# Fitting an antibody to a charged face of a CEACAM21-like protein

This site posed a problem of mixed chemistry: acidic and basic side chains lay among hydrophobic ones, across strands and loops. A binder had to cover the nonpolar surface without leaving buried polar groups unpartnered. The target was carcinoembryonic antigen-related cell adhesion molecule 21-like from Phyllostomus, and the binder was an antibody Fv. All structures and binding effects described here were computed, not measured.

Target sequence: MKHSGIYTVLVQLQGCQKMIACGQLTVYPLMRAPTLLASNTTVTENKDAVVLTCYTNSHDIQWFFKGRSLMLTERMELSRDRRNLTIYPVLREDSGDYQCKAFNPMCSAISASLALDVKFE

Starting binder: VH: QVKLQQSGAEFVKAGASVKLSCKTSGYTSTSGFLHWVKQSPGQGLEWIGEIGINIDYTNYNQKFKGKATLTVDKSSSTAYMHLNSLTSEDSAVYYCTSRGEDSDSWGQGTTVTVSS VL: DIELTQSPLSLPVSLGDQASISCTSSQSLLNSLGRRSVHWYLQKPGQSPKLLIYTTSNLASGVPDRFSGSGSGTDFTLKISRVEAADLGIYFCSQTRRLKETFGGGTKLEIK

Here is the predicted structure of the unmutated complex.
Amino acid sequence: MKHSGIYTVLVQLQGCQKMIACGQLTVYPLMRAPTLLASNTTVTENKDAVVLTCYTNSHDIQWFFKGRSLMLTERMELSRDRRNLTIYPVLREDSGDYQCKAFNPMCSAISASLALDVKFE
Amino acid sequence: QVKLQQSGAEFVKAGASVKLSCKTSGYTSTSGFLHWVKQSPGQGLEWIGEIGINIDYTNYNQKFKGKATLTVDKSSSTAYMHLNSLTSEDSAVYYCTSRGEDSDSWGQGTTVTVSS
Amino acid sequence: DIELTQSPLSLPVSLGDQASISCTSSQSLLNSLGRRSVHWYLQKPGQSPKLLIYTTSNLASGVPDRFSGSGSGTDFTLKISRVEAADLGIYFCSQTRRLKETFGGGTKLEIK
Repeated sequence: MKHSGIYTVLVQLQGCQKMIACGQLTVYPLMRAPTLLASNTTVTENKDAVVLTCYTNSHDIQWFFKGRSLMLTERMELSRDRRNLTIYPVLREDSGDYQCKAFNPMCSAISASLALDVKFE
Repeated sequence: QVKLQQSGAEFVKAGASVKLSCKTSGYTSTSGFLHWVKQSPGQGLEWIGEIGINIDYTNYNQKFKGKATLTVDKSSSTAYMHLNSLTSEDSAVYYCTSRGEDSDSWGQGTTVTVSS
Repeated sequence: DIELTQSPLSLPVSLGDQASISCTSSQSLLNSLGRRSVHWYLQKPGQSPKLLIYTTSNLASGVPDRFSGSGSGTDFTLKISRVEAADLGIYFCSQTRRLKETFGGGTKLEIK
């Protein structure tokens, strides 16, 4: 990271390739897809909490629910570093696919989808 | 950790605009989100909003919508705050800050002085 | 918007005293899990604010354990068990519910 200068570098990453043939190059670490885990993937409406944790070496994190940027509700709380999303109490509308996306200046990588199943009745 | 260097003091006339900068440095993937905070004379603090350095994301205090516009230049890792239509009420120290779970980094502050 | 009211506005102390600063919110800050997104900052003269306590009671990195925080619902407290000269300055509480921050008006901790 501290060895910027004139380089020719070919980096082939899905969706974030940049080629610099002549000029100043800034080198960034490889972006790995985050791992998204849940405290439990099957939970009971109005009874349970769930904690979703985004494991990544990046500090630039964005959350998604059903393919859209997550909108925090009154039942949701993000940690200060945004790595933990807590939902309590869970409601049936919280069921669906969750992802977290990590960024650096050059590219981004998104986690596999995590399906949360909120049971009711 | 993340170090934040803010632009120098601004002395501007009422009705003008000003653009403040906050340059981040330190480890490359660590900037995350930058927050802007106003400290008025008498030392009250007001949160203005936040911006993602590498994410297309802004979140404003409703009070500052229309007054403040937050932008970022990813290539220089520099965040900007544009304040328009300045009045004496905008005279303050403006901070940028980056937040971890158990620690913060704060810029040194930029003093804006608005004259009639 | 959630308003935070601090008291007292000024707190004169002698070194070695215990100090207690109050922060009251206009709305309950209790989330469903009992967590409260209330934070405390110290600003020394000529310096930027510095985080002391996050999420009601957690010490920020490098903060000595003579600082403590507590609270529930609308009422939150910062305590200093033995005040040192380095603790003098202005203390602010803040809240960050739903990624929107508001600050208390500040409490100046100063020598009698």

Numbering runs sequentially along each chain. Binder residues carry HC (heavy chain) or LC (light chain), and all others belong to the target.

## Around R80 and the L72–E74 loop

Step 1 combined the swaps HC T28L, LC R35S and LC Y54W. The old residues had leaned on Y28, grazed T86 and packed against R80, respectively. The result was predicted to be a far poorer binder than the start. LC W54 still met R80, but HC L28 only brushed H59, LC S35 had no steady partner, and LC S37 lost its hydrogen bond to E77. That thinner interface may explain the decline.

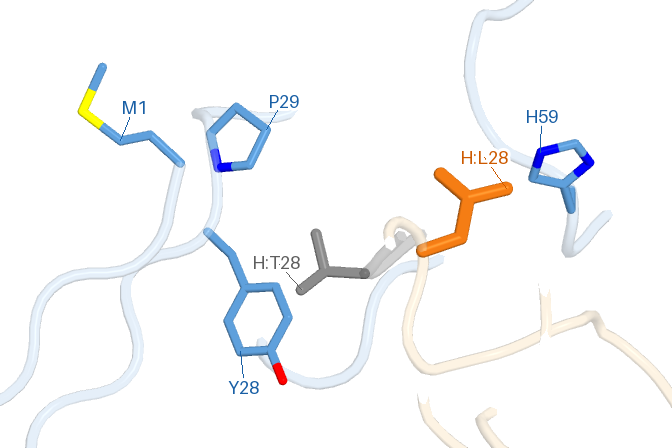
HC T28L beside Y28, P29 and H59, with the old side chain gray, the new one orange and target residues blue. In every panel, a dashed line is a polar contact in that particular model; the text goes by what most predictions agree on, which may be fewer bonds.

Step 2 made HC R99E and LC H39D, replacing an arginine close to the like charge of R80 and a histidine packed against it. With both present, the binder's hold was expected to loosen greatly. No reliable pose emerged. Acids seem natural partners for arginine, but HC E101 and HC D104 were already nearby, so more may have overloaded the region with negative charge.

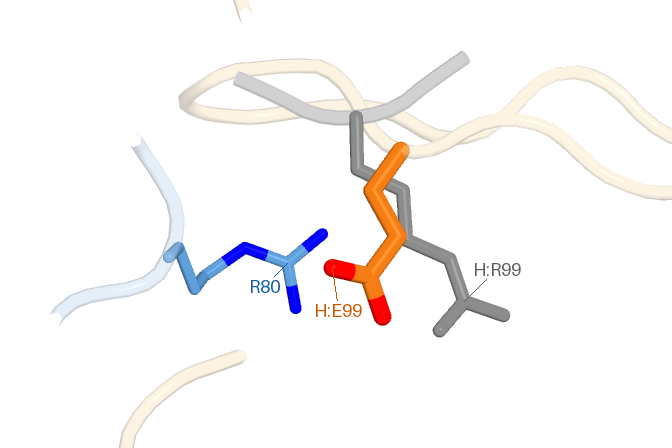
HC R99E with target R80.

Step 3 made LC R98L alone. The arginine had hydrogen-bonded to the L72 backbone, packed on T73 and E74, and formed a salt bridge with E74. Relative to the start, the swap gave a better predicted binder, which became the best design so far. Leucine packed against L72, T73 and E74. Exposed salt bridges often earn little because water competes for both partners, so compact nonpolar cover was probably worth more here.

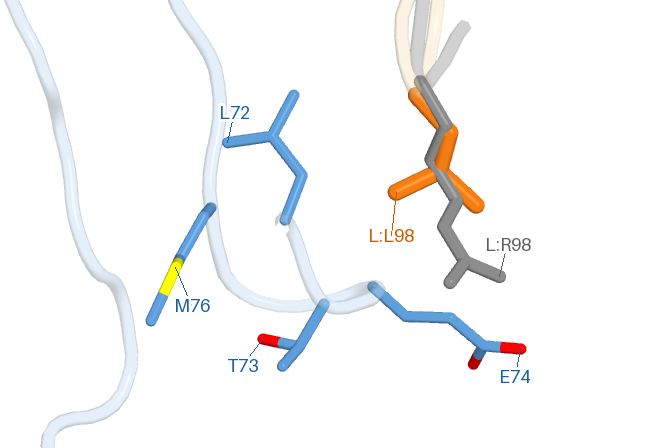
LC R98L with L72, T73, E74 and M76.

## The E77 and Y88 flank and its neighbours

Step 4 paired HC N54F with LC R35N. HC N54 had hydrogen-bonded to D60 and packed on D60, N104 and P105, while LC R35 had by now formed a salt bridge with E77. In silico, affinity declined relative to the best design so far. The phenylalanine kept N104 and P105 but left D60, and LC N35 made no lasting contact, although LC R36 moved against E77. Either loss could have mattered.

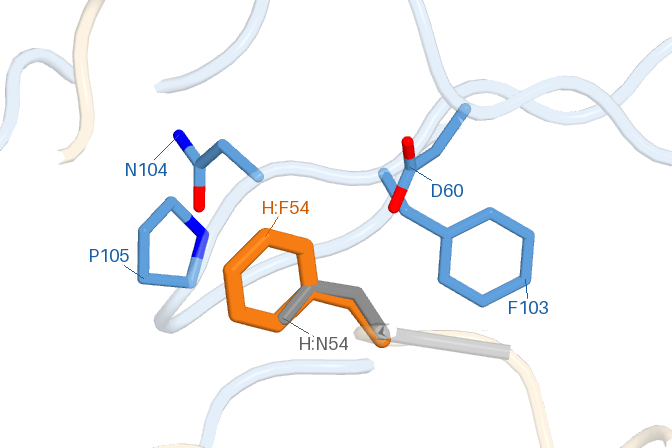
HC N54F with D60, F103, N104 and P105.

Step 5 joined LC L33F, at a leucine resting on Y88, to LC R35N, again at the E77 salt bridge. With these swaps, the modelled binder held the target much less firmly. The ring settled on T86 instead, the salt bridge vanished, and HC T28 lost a backbone hydrogen bond to H59. That distant loss suggested the whole binder had shifted.

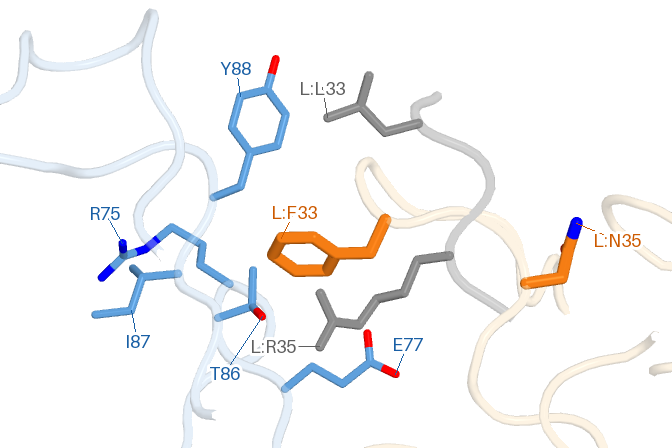
LC L33F and LC R35N near E77, T86 and Y88, with the old binder laid onto the new pose.

Step 6 introduced HC S29T, LC Y54K and LC L99F. The serine had skimmed H59, the tyrosine had packed on R80, and the leucine had touched L72 and R82. This was predicted to be a far poorer binder. Its pose was too uncertain to read, though a lysine beside R80 could have brought repulsion, and phenylalanine could have crowded the leucine's niche.

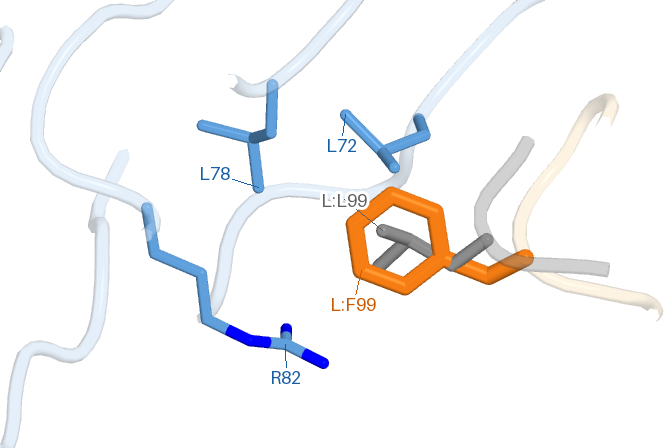
LC L99F with L72, L78 and R82.

Step 7 combined HC S29F, LC L33F and LC R35N, at residues that had grazed H59, packed on Y88 and paired with E77. With all three present, the hold was expected to loosen sharply. LC F33 reached A49, V51 and T86, but the other new residues found no steady partner, and the HC T28 bond to H59 broke again. The extra packing apparently could not repay the losses.

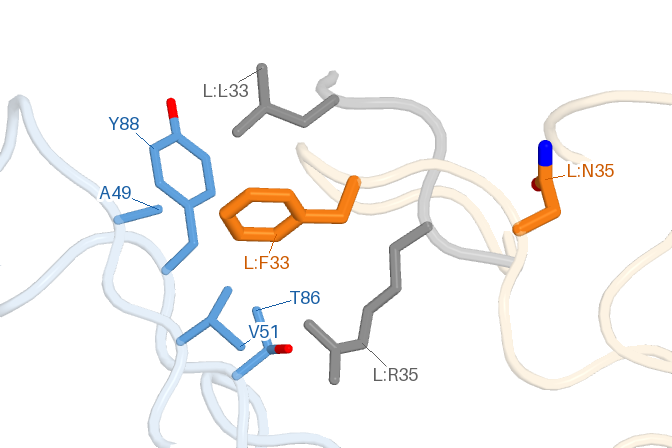
LC L33F and LC R35N near A49, V51, T86 and Y88, with the old binder laid onto the new pose.

## Along the D60 strand and beyond

Step 8 made HC F33V, HC I55R and HC D104I. HC F33 had packed on R82, HC I55 had covered D60, I61, Q62 and F103, and HC D104 had hardly reached R80. Relative to the best design so far, the swaps made a far poorer predicted binder. The valine kept R82, while HC I104 lost touch with the target. HC R55 gained a salt bridge to D60 and a hydrogen bond to the I61 backbone, but sat near positive R82. Meanwhile HC G32 and HC N54 lost contacts with D60, so the new charge pair may have cost more than it earned.

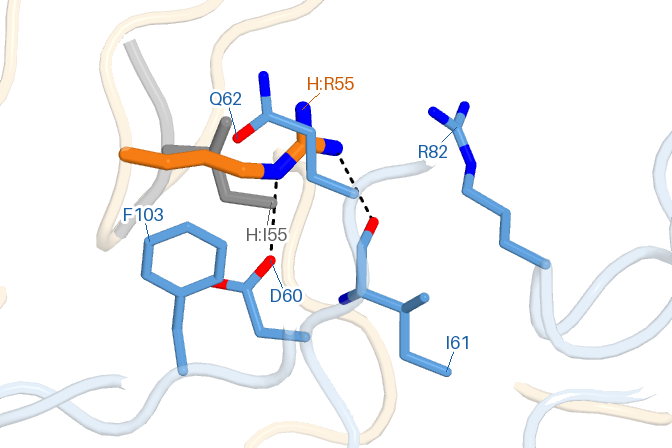
HC I55R with D60, I61, Q62, R82 and F103.

Step 9 brought together HC T28M, LC S37T and LC L98Y. HC T28 had bonded to H59 through its backbone, LC S37 had hydrogen-bonded to E77, and LC L98 had covered L72 through E74. Computed affinity fell steeply. Both hydrogen bonds gave way to mere touching, the tyrosine missed L72, and HC I55 slipped off I61. Each replacement was larger, so crowding was plausible.

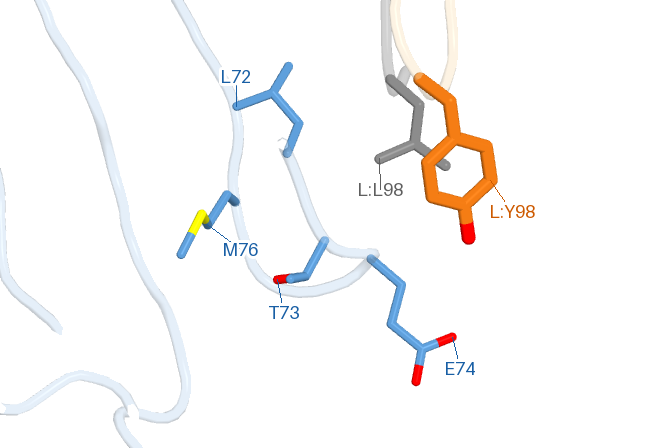
LC L98Y with L72, T73, E74 and M76.

Step 10 made HC F33H, at the ring against R82, and HC N54W, at the asparagine bonded to D60. With this pair, the binder was predicted to hold much less firmly. The histidine kept R82 and hydrogen-bonded to D60, while the tryptophan lay on H59, F103 and P105. However, HC T28, HC G32 and HC I55 lost contacts with H59, D60 and I61, respectively. The bulky indole may have pried this stretch away.

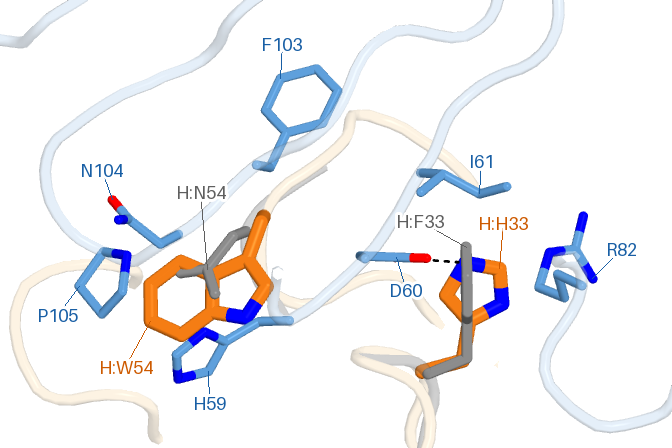
HC N54W and HC F33H with H59, D60, R82, F103 and P105.

Step 11 paired HC I55V, in the patch spanning D60 to Q62 and F103, with LC S32T, beside Y88. The outcome was a poorer predicted binder. The threonine added a hydrogen bond to the Y88 backbone and touched P89, but the shorter valine missed I61, and LC L99 left R82. Lost packing probably outweighed the gains.

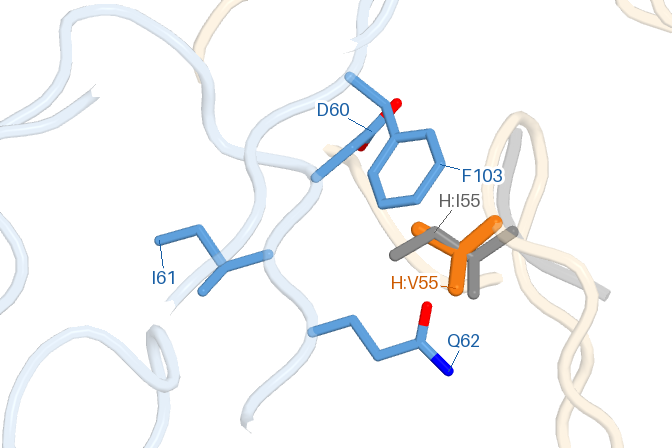
HC I55V with D60, I61, Q62 and F103.

Step 12 made HC S29Q and HC G32Y. The serine had only brushed H59, whereas the glycine's backbone had hydrogen-bonded to H59 and D60. With both swaps present, the hold was expected to loosen. HC Q29 bonded to H59 through its backbone, and HC Y32 kept the D60 bond while packing on D60 and P105. Yet the glycine's bond to H59 went, as did HC N54's packing on D60 and HC I55's on I61. Glycine may have allowed a closer approach.

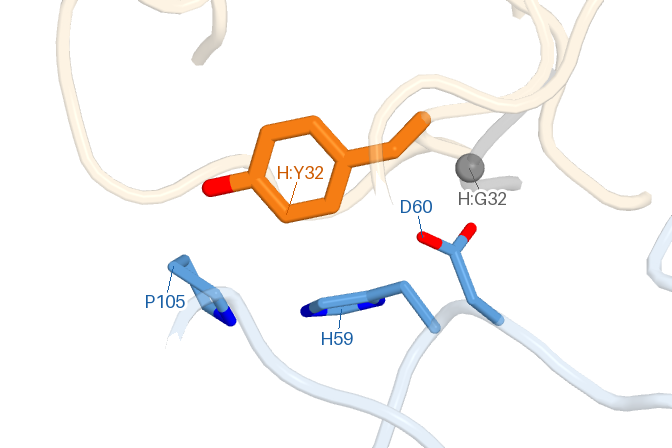
HC G32Y with H59, D60 and P105.

Step 13 tested HC T28S alone, at the residue whose backbone bonded to H59. Relative to the best design so far, it gave an equivalent predicted binder and was not kept. Serine scarcely touched H59, which suggested that this hydrogen bond contributed little, and that its loss alone did not explain the earlier declines.

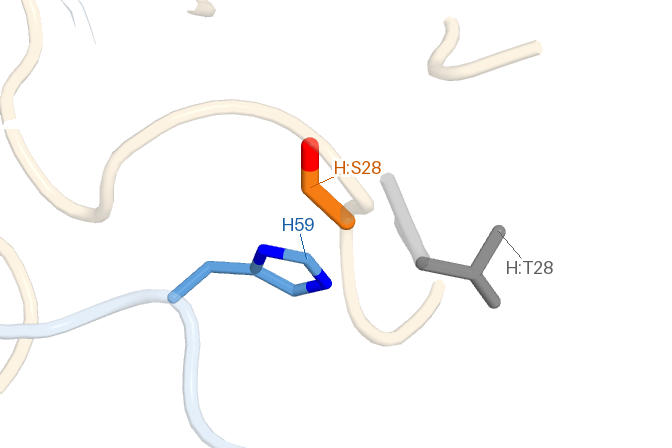
HC T28S with H59.

## From R82 across to Y88

Step 14 combined HC F33Y and LC L33N, whose old side chains had packed on R82 and Y88, respectively. In silico, affinity improved, and both swaps were carried forward. The tyrosine stayed on R82 and added a hydrogen bond to the I61 backbone, while the asparagine had no steady contact. A hydroxyl added without sacrificing ring packing was the likelier source of the gain, though neither swap was tested alone.

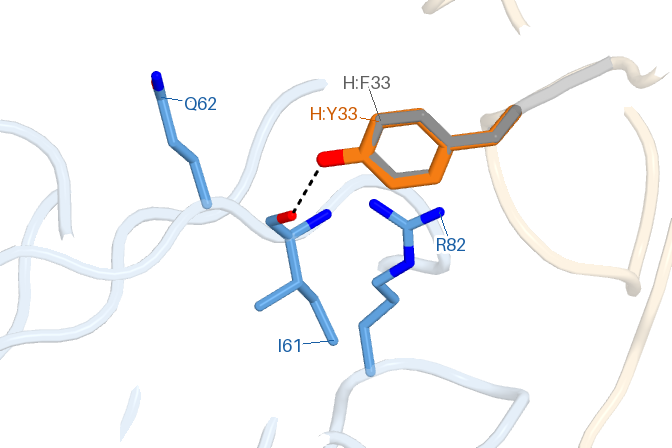
HC F33Y with I61, Q62 and R82.

Step 15 made HC I53R, LC N31L and LC S32G. HC I53 had lacked a stable contact, LC N31 had hydrogen-bonded to E77, and LC S32 had rested on Y88. With these swaps, the modelled binder held the target more firmly and became the best design so far. LC L31 packed on R75, T86 and Y88, while HC R53 and LC G32 only grazed D60 and Y88. Elsewhere, HC D104 formed a salt bridge with R80, HC R99 stopped pressing on R80, and LC R97 packed on E74. Broader nonpolar cover and better charge pairing may both have helped.

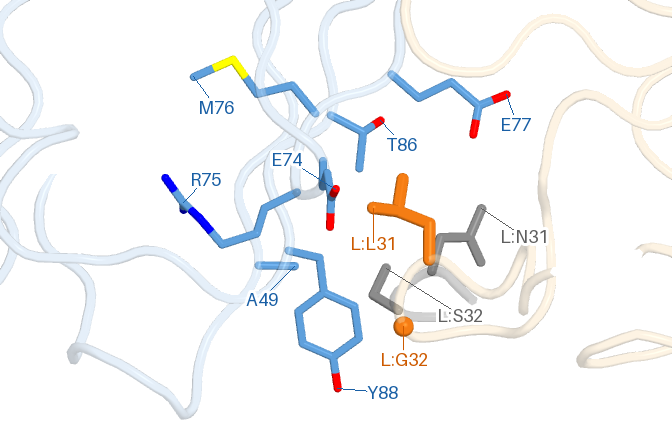
LC N31L and LC S32G with R75, E77, T86 and Y88.

Step 16 tried LC L31F, replacing the leucine on R75, T86 and Y88. It was predicted to be on par with the best design so far and was not adopted. The ring kept R75 and T86 but traded Y88 for M76 and E77, and HC G32 lost its bond to D60. Gains and losses seemed to cancel.

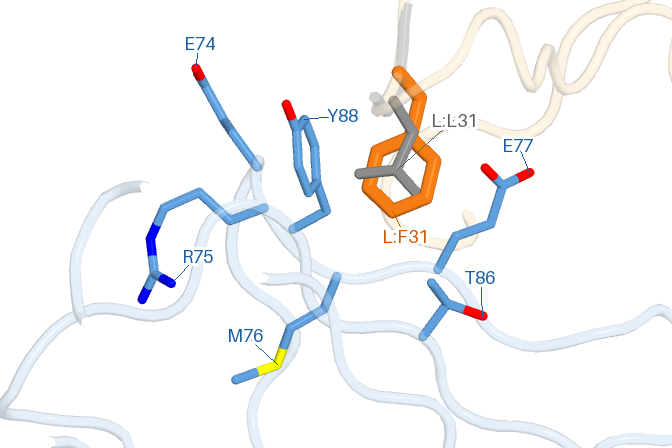
LC L31F with R75, M76, E77, T86 and Y88.

Step 17 paired HC N54L, at the asparagine bonded to D60, with LC L31Y, at the leucine on R75, T86 and Y88. With both present, the hold was expected to stay about the same, and neither was kept. HC L54 packed on D60, F103, N104 and P105, HC R53 settled against D60, and the tyrosine traded R75 for E77. HC G32 and LC S37 lost backbone hydrogen bonds, and LC R97 lost its packing on E74. New packing apparently compensated, so the asparagine's hydrogen bond looked replaceable.

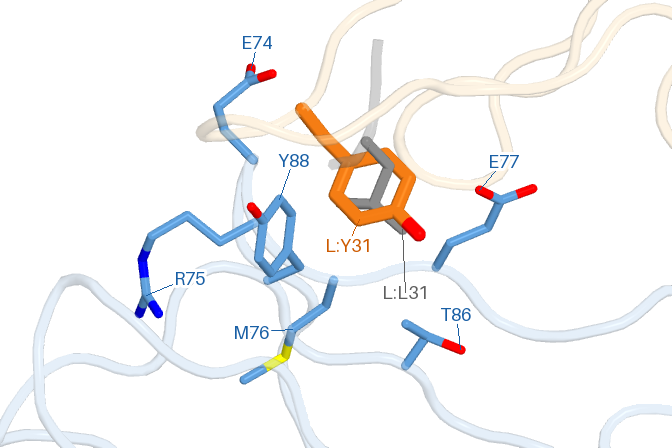
LC L31Y with R75, E77, T86 and Y88.

## What the target asked of a binder

The best design overall came from step 15 and carried HC F33Y, HC I53R, LC N31L, LC S32G, LC L33N and LC R98L. It was predicted to bind far better than the start, with a confidently modelled interface.

Final binder: VH: QVKLQQSGAEFVKAGASVKLSCKTSGYTSTSGYLHWVKQSPGQGLEWIGEIGRNIDYTNYNQKFKGKATLTVDKSSSTAYMHLNSLTSEDSAVYYCTSRGEDSDSWGQGTTVTVSS VL: DIELTQSPLSLPVSLGDQASISCTSSQSLLLGNGRRSVHWYLQKPGQSPKLLIYTTSNLASGVPDRFSGSGSGTDFTLKISRVEAADLGIYFCSQTRLLKETFGGGTKLEIK

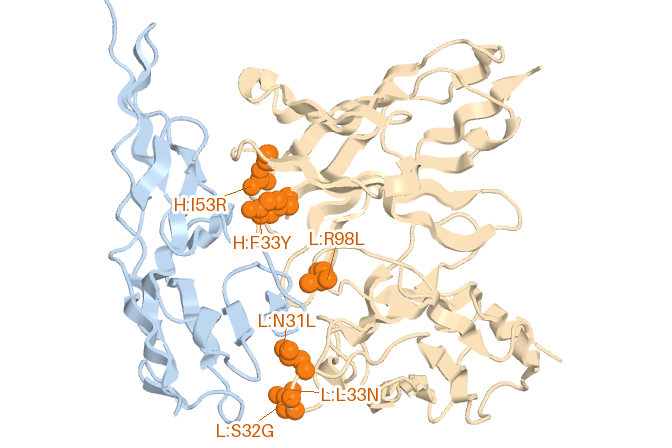
The final complex, with the target pale blue, the binder pale orange and side chains that differ from the start as orange spheres.

The predictions favored leucine at LC 98 against L72–E74, the clearest lesson because that swap was isolated. They also favored tyrosine at HC 33 between R82 and the I61 backbone, and a hydrophobic side chain at LC 31 near T86, where aromatics did about as well as leucine. Isoleucine at HC 55, leucine at LC 99 and glycine at HC 32 completed the close fit.

Polar partners remained around that packing: HC E50 for R82, HC D104 and the HC G100–E101 backbone for R80, LC R36 and LC S37 for E77, and LC R97 for E74. At HC 54, asparagine or leucine appeared acceptable beside D60.

The changes to avoid were inferred from combined swaps and so were less certain. The predictions leaned against aromatics at HC 32, HC 54 or LC 33, replacing LC R35, piling more acids around R80, and placing new positive charges at HC 55 or LC 54, next to the target's arginines.